Mutating an antibody Fv against a Desulfobacter cyclic nucleotide-binding protein

The surface this antibody covers is a patch of β-strands and neighbouring loops on a cyclic nucleotide-binding protein from Desulfobacter, where aromatic and aliphatic side chains lie among charged and polar ones. All structures and outcomes here are computed from models of the interface, not measured.

Target: MDSSAACLSKSIIFSGLDARDVEALVPLFSRWVVVPGDVLAQAGHSAQFFFLLEEGTLLVAMEEGRAVVFNRPGDFAGLSMVSLNGTNTATITVLEKGAVWVVSCRDILDLTSHDTQVADTIMNGWQQFFAEKAPFCSNPA

Starting Fv: VH: EVQLQQSGAELVKPGASVKLSCTASGFDITEVEMHWVKQRPEKGLEWIGRIDPYTGRTKYDPKFQDKATITADTSSNTAYLQLSSLTSEDTAVYYCAGYGILGFYYWGQGTTLTVSS VL: DIQMTQSPASLSASVGETVTITCRASGNIGIYLAWYQQKQGKSPQLLVYNVNNLADGVPSRFSGSGSGTQYSLKINSLQPEDFGSYYCQHGDFGGATFGGGTKLEIK

Folding the sequences together gives this model.
Amino acid sequence: MDSSAACLSKSIIFSGLDARDVEALVPLFSRWVVVPGDVLAQAGHSAQFFFLLEEGTLLVAMEEGRAVVFNRPGDFAGLSMVSLNGTNTATITVLEKGAVWVVSCRDILDLTSHDTQVADTIMNGWQQFFAEKAPFCSNPA
Amino acid sequence: EVQLQQSGAELVKPGASVKLSCTASGFDITEVEMHWVKQRPEKGLEWIGRIDPYTGRTKYDPKFQDKATITADTSSNTAYLQLSSLTSEDTAVYYCAGYGILGFYYWGQGTTLTVSS
Amino acid sequence: DIQMTQSPASLSASVGETVTITCRASGNIGIYLAWYQQKQGKSPQLLVYNVNNLADGVPSRFSGSGSGTQYSLKINSLQPEDFGSYYCQHGDFGGATFGGGTKLEIK
């Protein structure tokens, strides 16, 4: 039975974790087949889940008509897509059939609250991800 | 054609255990989460729990954590619900359901369980 | 964690009327709300997912709305085939919780 481990290793956000930390993350993810038109998250609504792309294509639409396409295994729509008030900053829709690994925000927060090394590694990966994908970073508030 | 076919009605005595089955055809159960739902007259629908057949992970409503065990056999494309220490409160129709975040598109026909001495 | 309070528990209406069923969540559930119809003796059927998206084959007289903790299902121009029970469901990748149901009876 396959696990999320291979997909996690492809993600910039998680690629810095050692094997022990990856093992702690693997069971938090559930795999879901997704089809075109599925809405996984909607901007302005409560942020409850993060999505790790295994296969397919996601449209990540921000306010003001800005969008990014996720189509690489390991692309992760996570904490960088959450406002300070705990709401999604983007709408995530499926463009091409595929699969995602899904983890709850609560499970991630619980894990990172108990392991500062894991938390630091994830935050560094998120900063690197932003720098590489930063069509969203032109106008900080 | 997508179908969830559930096992037949069961009549069992209090204190026993029972294992209900739900076999999928037209799709692979590793593509969805498989859920179990209890329905008694006057009580409506109650979610029991789910399994992710790809990883084997389960989650239960707290009311059913000591009552229900959900398993899956991917080689037979079948999910199971085992209920233990049966009482008259377990008399109900049990549904399996699948798909996930968009809602449950696939429902089995239901299995009637009667617990009677 | 999340409890769903559905109202009314029963409702009688005539063919052609418009009815609204409401569902209140104990916490913010965002877009993860669905509605089901169950006719007597049958399995439930999905009507609405993601708050306001109609499932395939569902007539346009059904509509869903809401956000946060307050959600509604509206049935315009009620037809004889619409009587039965209706359930809201908070359902996400972590689990599901159904409302208590609304029995819709045709006068």

Numbering runs sequentially along each chain. Binder residues are marked HC (heavy chain) or LC (light chain), and unmarked residues belong to the target. Each mutant is compared with the parent sequence, the best design so far.

1. Does HC Glu33Gln, at a CDR-H1 residue that only grazes Ser30 and Trp32, make this Fv a weaker binder? No, it is predicted to be a stronger one, and the mutation is kept. The glutamine rests against Trp32, and LC Phe93 gains a backbone hydrogen bond to Ser30, although HC Asp52 loses its bond to Arg31. A neutral amide probably sits beside the indole ring more easily than a charge does.

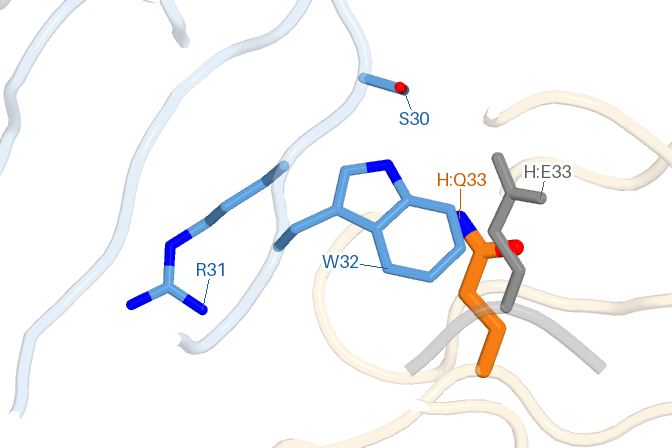
HC Glu33Gln beside Ser30, Arg31 and Trp32, with the old side chain gray, the new one orange and target residues blue. These views use one predicted model apiece and draw its polar contacts as dashes; the text counts only contacts that most of the models share.

2. HC Glu31 lightly touches Val33. Does HC Glu31Tyr compromise recognition? Yes, predicted recognition suffers badly. The mutant cannot be placed reliably on the target, so contacts cannot explain the loss.

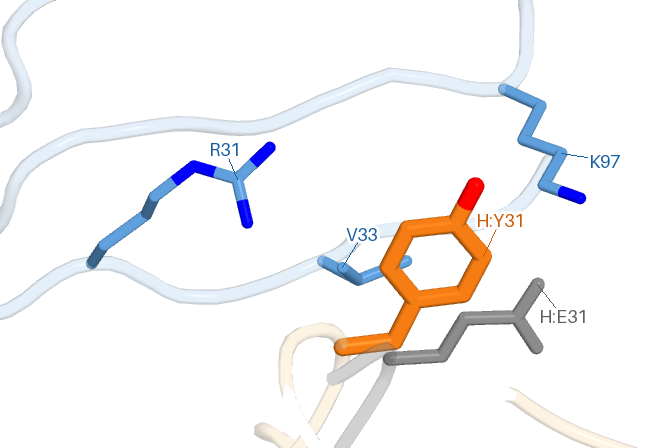
HC Glu31Tyr with Arg31, Val33 and Lys97.

3. Up, down or flat: where does binding go with HC Gln33Tyr, HC Tyr54Glu and HC Thr55Arg, at residues lying against Trp32, Arg31 and Trp101 respectively? Far down, in the prediction. HC Tyr33 keeps Trp32 and bonds to the Arg31 backbone, but HC Glu54 makes no lasting contact and HC Arg55 brings a positive charge near Arg31. Lost packing and repulsion may both contribute.

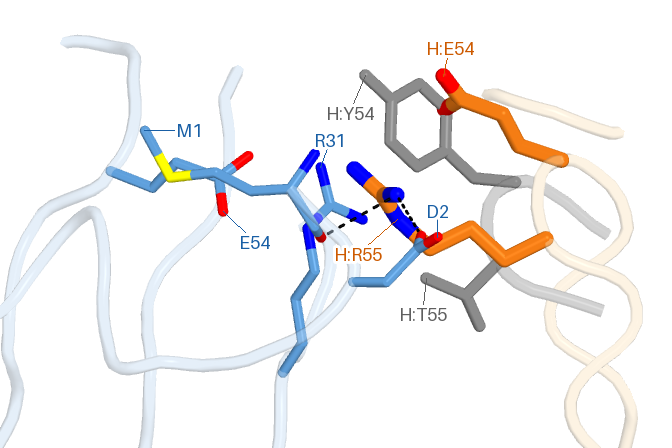
HC Thr55Arg and HC Tyr54Glu near Asp2 and Arg31, with the old binder laid onto the new pose.

4. If we introduce HC Leu102Phe, where the CDR-H3 leucine leans on Asp38, should we expect improvement? No, expect a decline. The ring only brushes Asp38, suggesting that a bulky aromatic fits poorly beside this acidic loop residue.

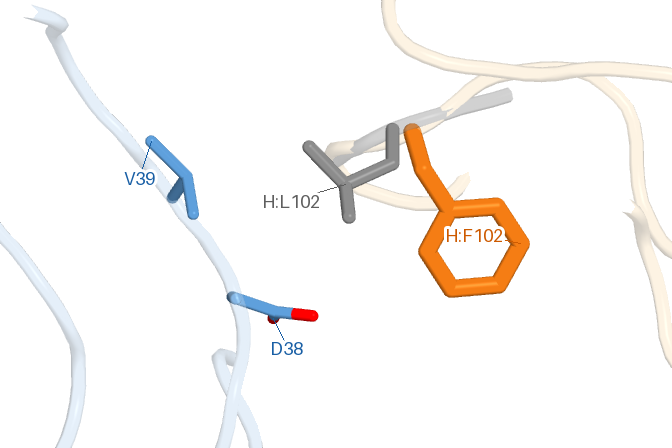
HC Leu102Phe beside Asp38 and Val39.

5. HC Arg57 forms a salt bridge with Asp2 and touches Pro27, while HC Tyr105 has no stable contact. LC Tyr32 hydrogen-bonds to the Leu40 backbone and lies against Gln48 and Phe49. Do HC Arg57Ser, HC Tyr105Phe and LC Tyr32Phe together gain affinity? No, predicted affinity falls sharply. HC Ser57 and HC Phe105 hold nothing, and LC Phe32 merely skims Val39 and Leu40. Losing the salt bridge and the hydroxyl's bond probably matters, though their shares cannot be separated.

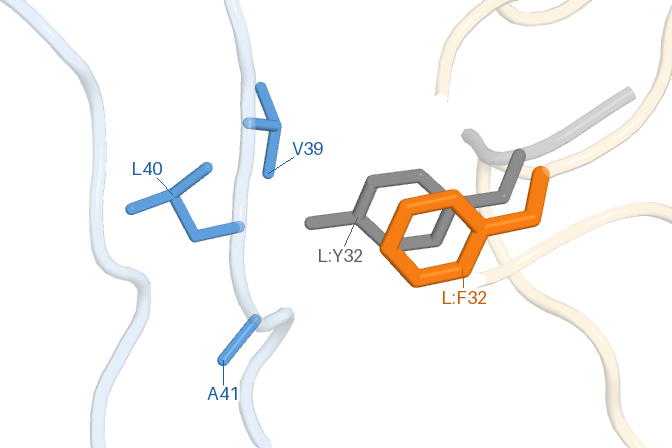
LC Tyr32Phe near Val39, Leu40 and Ala41, with the old binder laid onto the new pose.

6. HC Tyr54Gln, HC Leu102Phe and LC Tyr32Arg replace residues touching, in turn, Arg31, Asp38, and the Leu40, Gln48 and Phe49 patch. Is this an improvement or a regression? A regression in modelled binding. The pose shifts, with HC Gln54 bonding to Arg31 and LC Arg32 to the Val39 and Leu40 backbone. These bonds apparently cannot repay the lost packing, and HC Leu102Phe is already unfavorable alone.

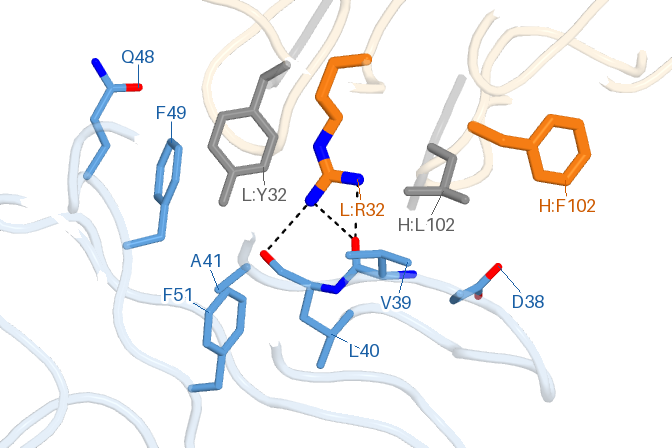
LC Tyr32Arg and HC Leu102Phe with Asp38, Val39, Leu40 and Phe49.

7. Does LC Gly94Phe, at a CDR-L3 glycine with no lasting contact, weaken the binder? No, it is predicted to strengthen it, and the mutation joins the parent sequence. The ring settles against Ser30, Phe49, Val102 and Val103, likely covering a vacant, largely hydrophobic patch. Hydrogen bonds also appear between the LC Phe93 backbone and Trp32, and between HC Gln33 and the Arg31 backbone.

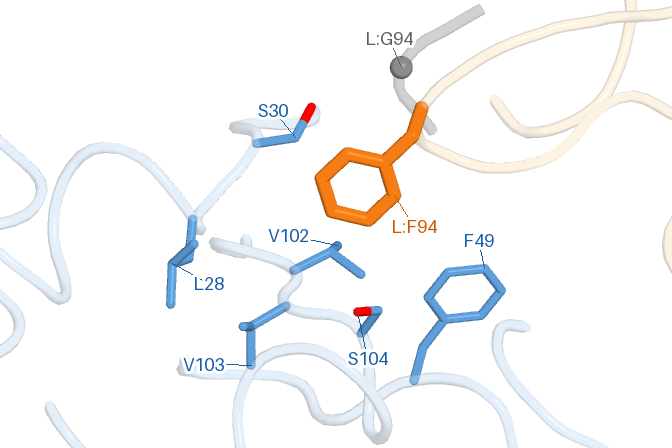
LC Gly94Phe with Ser30, Phe49, Val102 and Val103.

8. HC Thr55 rests on Trp101, HC Leu102 now lacks a steady partner, and LC Phe94 covers the patch around Val102. Do HC Thr55Arg, HC Leu102Asp and LC Phe94Tyr compromise recognition? Yes, severely, in the model. HC Arg55 touches Asp2 and Trp101, while HC Asp102 sits near the like-charged Asp38. LC Tyr94 bonds to the Ser104 backbone but retains only Phe49 as a packing partner. Repulsion and reduced packing are both plausible causes.

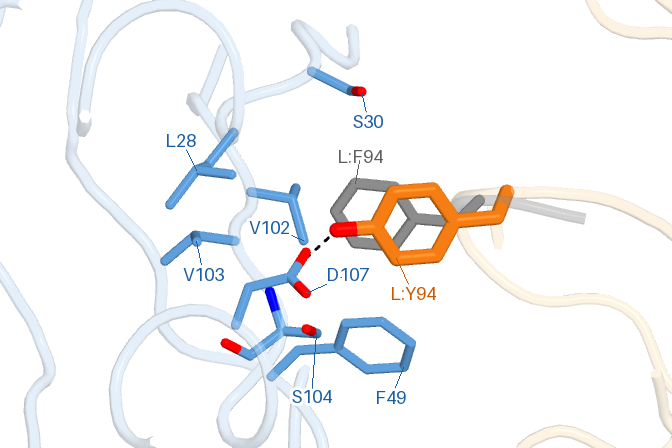
LC Phe94Tyr with Phe49, Val102, Val103 and Ser104.

9. LC Tyr32 bonds to the Leu40 backbone and lies against Phe49. Does LC Tyr32His send binding up, send it down or leave it flat? Predicted binding goes steeply down. Histidine keeps Phe49 but loses the hydrogen bond, probably because it is too short, and nearby packing on Leu40 and Ala41 also disappears.

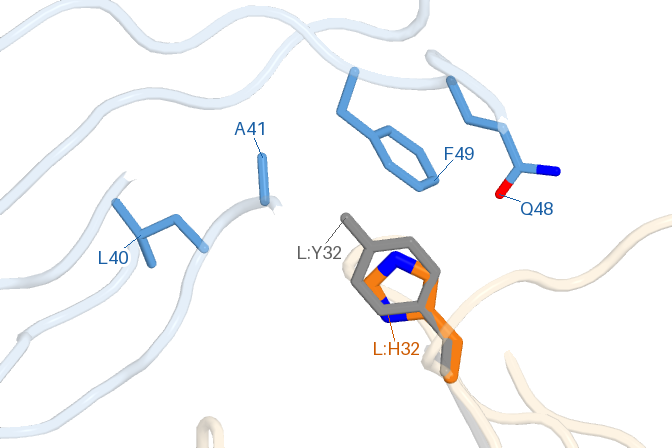
LC Tyr32His with Leu40, Ala41, Gln48 and Phe49.

10. HC Tyr54 lies on Arg31, HC Gly100 grazes Trp32, and LC Tyr32 holds Leu40 and Phe49. If we introduce HC Tyr54Arg, HC Gly100Lys and LC Tyr32Asn, should the binder improve? No, expect a large decline. No dependable pose emerges, so the cause is unclear, though this mutant again removes tyrosines that contact the target.

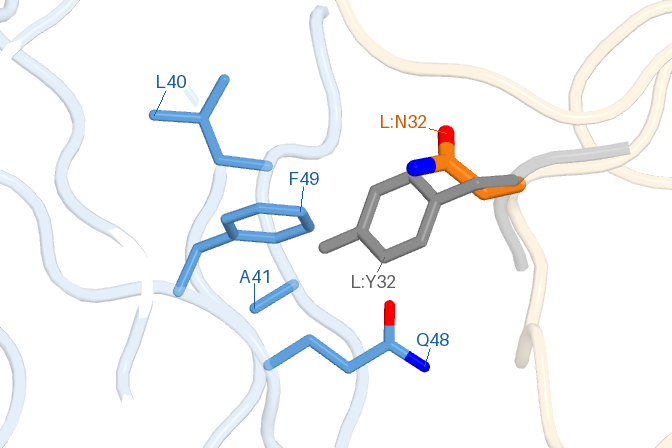
LC Tyr32Asn near Leu40 and Phe49, with the mutant laid onto the earlier design's pose.

11. Is HC Glu31Leu, at a residue just reaching Val33 and Lys97, a gain-of-affinity mutation? No, it reduces predicted affinity. Leucine brushes Val33 alone. Since tyrosine also fares poorly here, the glutamate's attraction to Lys97 may matter more than its light contact suggests.

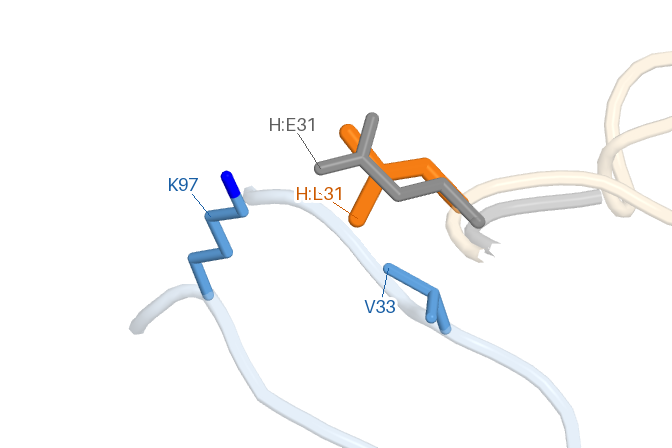
HC Glu31Leu beside Val33 and Lys97.

12. HC Ile101 sits against Trp32, Asp38 and Leu40, HC Leu102 has no firm contact, and LC Gly30 skims His45 and Gln48. Is the mutant with HC Ile101Val, HC Leu102Asn and LC Gly30Ala an improvement or a regression? A predicted improvement, and all three are carried forward. Valine keeps the same partners, alanine touches only lightly, and asparagine hydrogen-bonds to Asp38. A neutral donor plausibly suits that carboxylate, but no mutation here is tested alone.

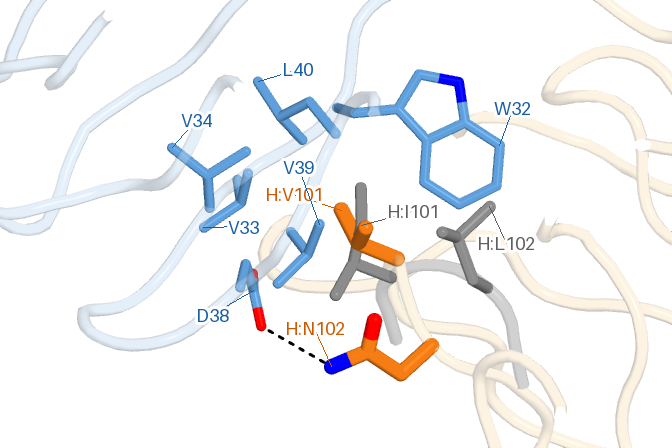
HC Ile101Val and HC Leu102Asn with Trp32, Asp38 and Leu40.

13. Do HC Tyr105His, LC Val51Ala and LC Gly91His, all at positions without persistent target contact, make a weaker binder? No, computed binding is about the same, and the parent sequence stays. The new side chains also leave the target alone, which probably explains the result.

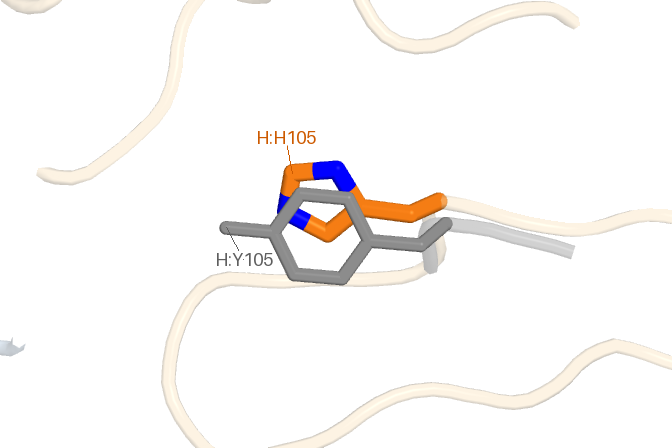
HC Tyr105His, with no target residue close enough to draw.

14. HC Val101 meets Trp32, Asp38 and Leu40, LC Asn28 touches Ser46 and bonds through its backbone to Gln48, and LC Phe94 covers the Val102 patch. Do HC Val101Phe, LC Asn28Thr and LC Phe94Lys compromise recognition? Yes, modelled recognition declines. HC Phe101 adds Val34 and Phe51, LC Thr28 loses Ser46, and LC Lys94 trades its packing for a salt bridge with Asp107. Uncovering the hydrophobic patch may outweigh the gains.

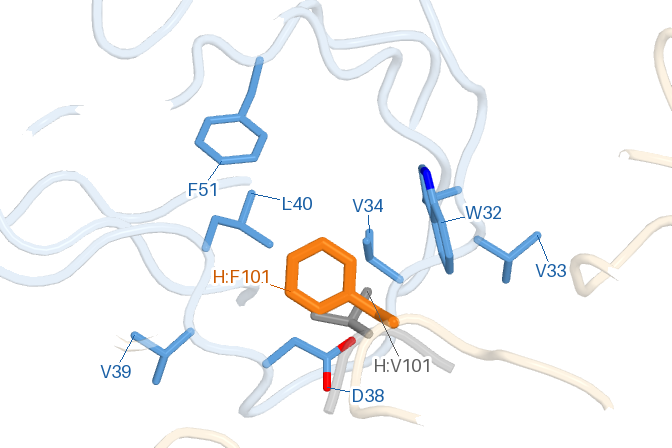
HC Val101Phe with Trp32, Val34, Asp38, Leu40 and Phe51.

15. LC Phe93 nestles among Trp32, Phe49, Phe51 and Val102, its backbone bonding to Ser30 and Trp32. Is binding up, down or flat with LC Phe93Ile? Far down, by prediction. Isoleucine touches Ser30, Trp32 and Val102 but loses Phe49, Phe51 and the backbone bonds, and LC Phe94 slips off Ser30 and Val103. A branched side chain seems unable to replace a flat ring in this aromatic cluster.

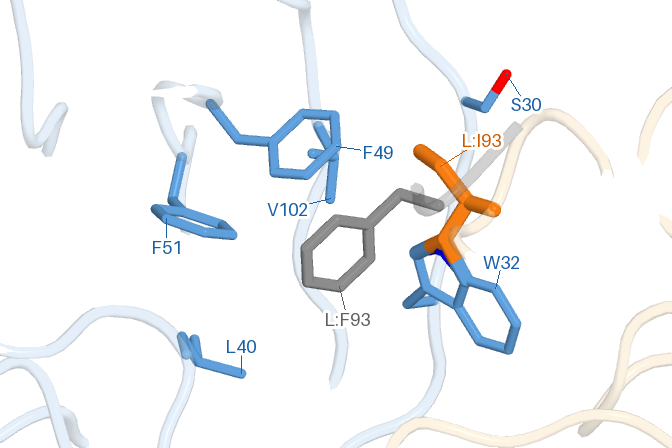
LC Phe93Ile with Trp32, Phe49, Phe51 and Val102.

16. HC Gly100 grazes Trp32, HC Val101 meets Trp32, Asp38 and Leu40, and LC Phe94 covers the Val102 patch. Should we expect improvement from HC Gly100Ile, HC Val101Arg and LC Phe94His? No, expect a decline. Both new HC residues contact Val35 instead, and LC His94 keeps only Phe49. Poorer hydrophobic coverage by either chain could be responsible.

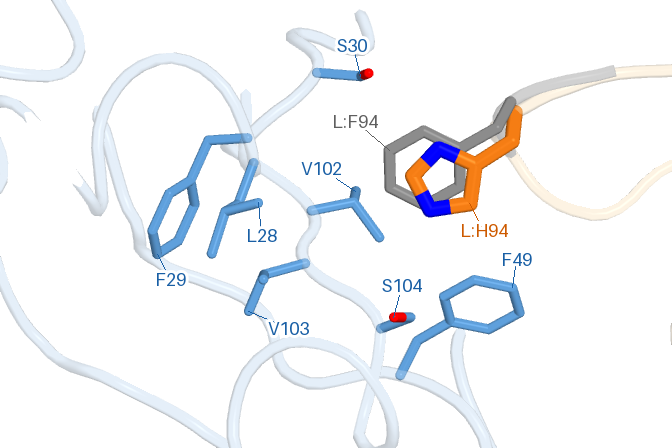
LC Phe94His with Ser30, Phe49, Val102 and Val103.

The best design overall is mutant 12, which carries HC Glu33Gln, HC Ile101Val, HC Leu102Asn, LC Gly30Ala and LC Gly94Phe. It is predicted to bind far better than the starting Fv, with a confidently modelled interface.

Final Fv: VH: EVQLQQSGAELVKPGASVKLSCTASGFDITEVQMHWVKQRPEKGLEWIGRIDPYTGRTKYDPKFQDKATITADTSSNTAYLQLSSLTSEDTAVYYCAGYGVNGFYYWGQGTTLTVSS VL: DIQMTQSPASLSASVGETVTITCRASGNIAIYLAWYQQKQGKSPQLLVYNVNNLADGVPSRFSGSGSGTQYSLKINSLQPEDFGSYYCQHGDFFGATFGGGTKLEIK

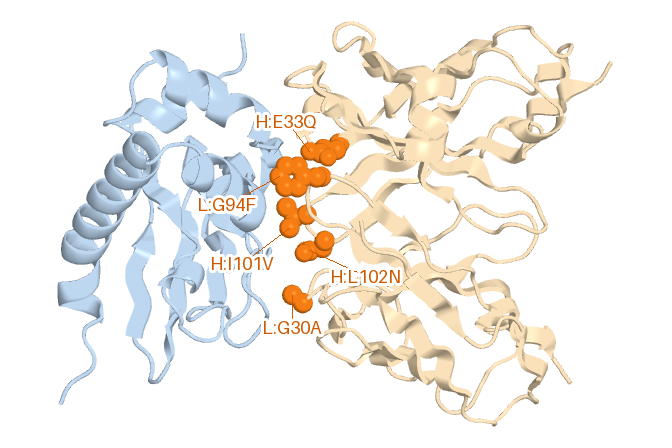
The final complex, with the target pale blue, the binder pale orange and side chains that differ from the start as orange spheres.

Against this target, the predictions favor an aromatic core from the light chain: LC Phe93 among Trp32, Phe49 and Phe51, LC Phe94 over Val102 and Val103, and LC Tyr32 reaching the Leu40 backbone. Beside it they favor neutral amides, HC Gln33 against Trp32 and probably HC Asn102 at Asp38, with an aliphatic residue at HC position 101. At the rim, the best model pairs HC Glu31 with Lys97 and HC Arg57 with Asp2, and lays HC Tyr54 and HC Thr55 against Arg31.

The predictions argue against replacing those light-chain rings, putting a hydrophobic residue at HC position 31 or phenylalanine at HC position 102, and, on evidence from combined mutations, placing like charges beside Arg31 or Asp38.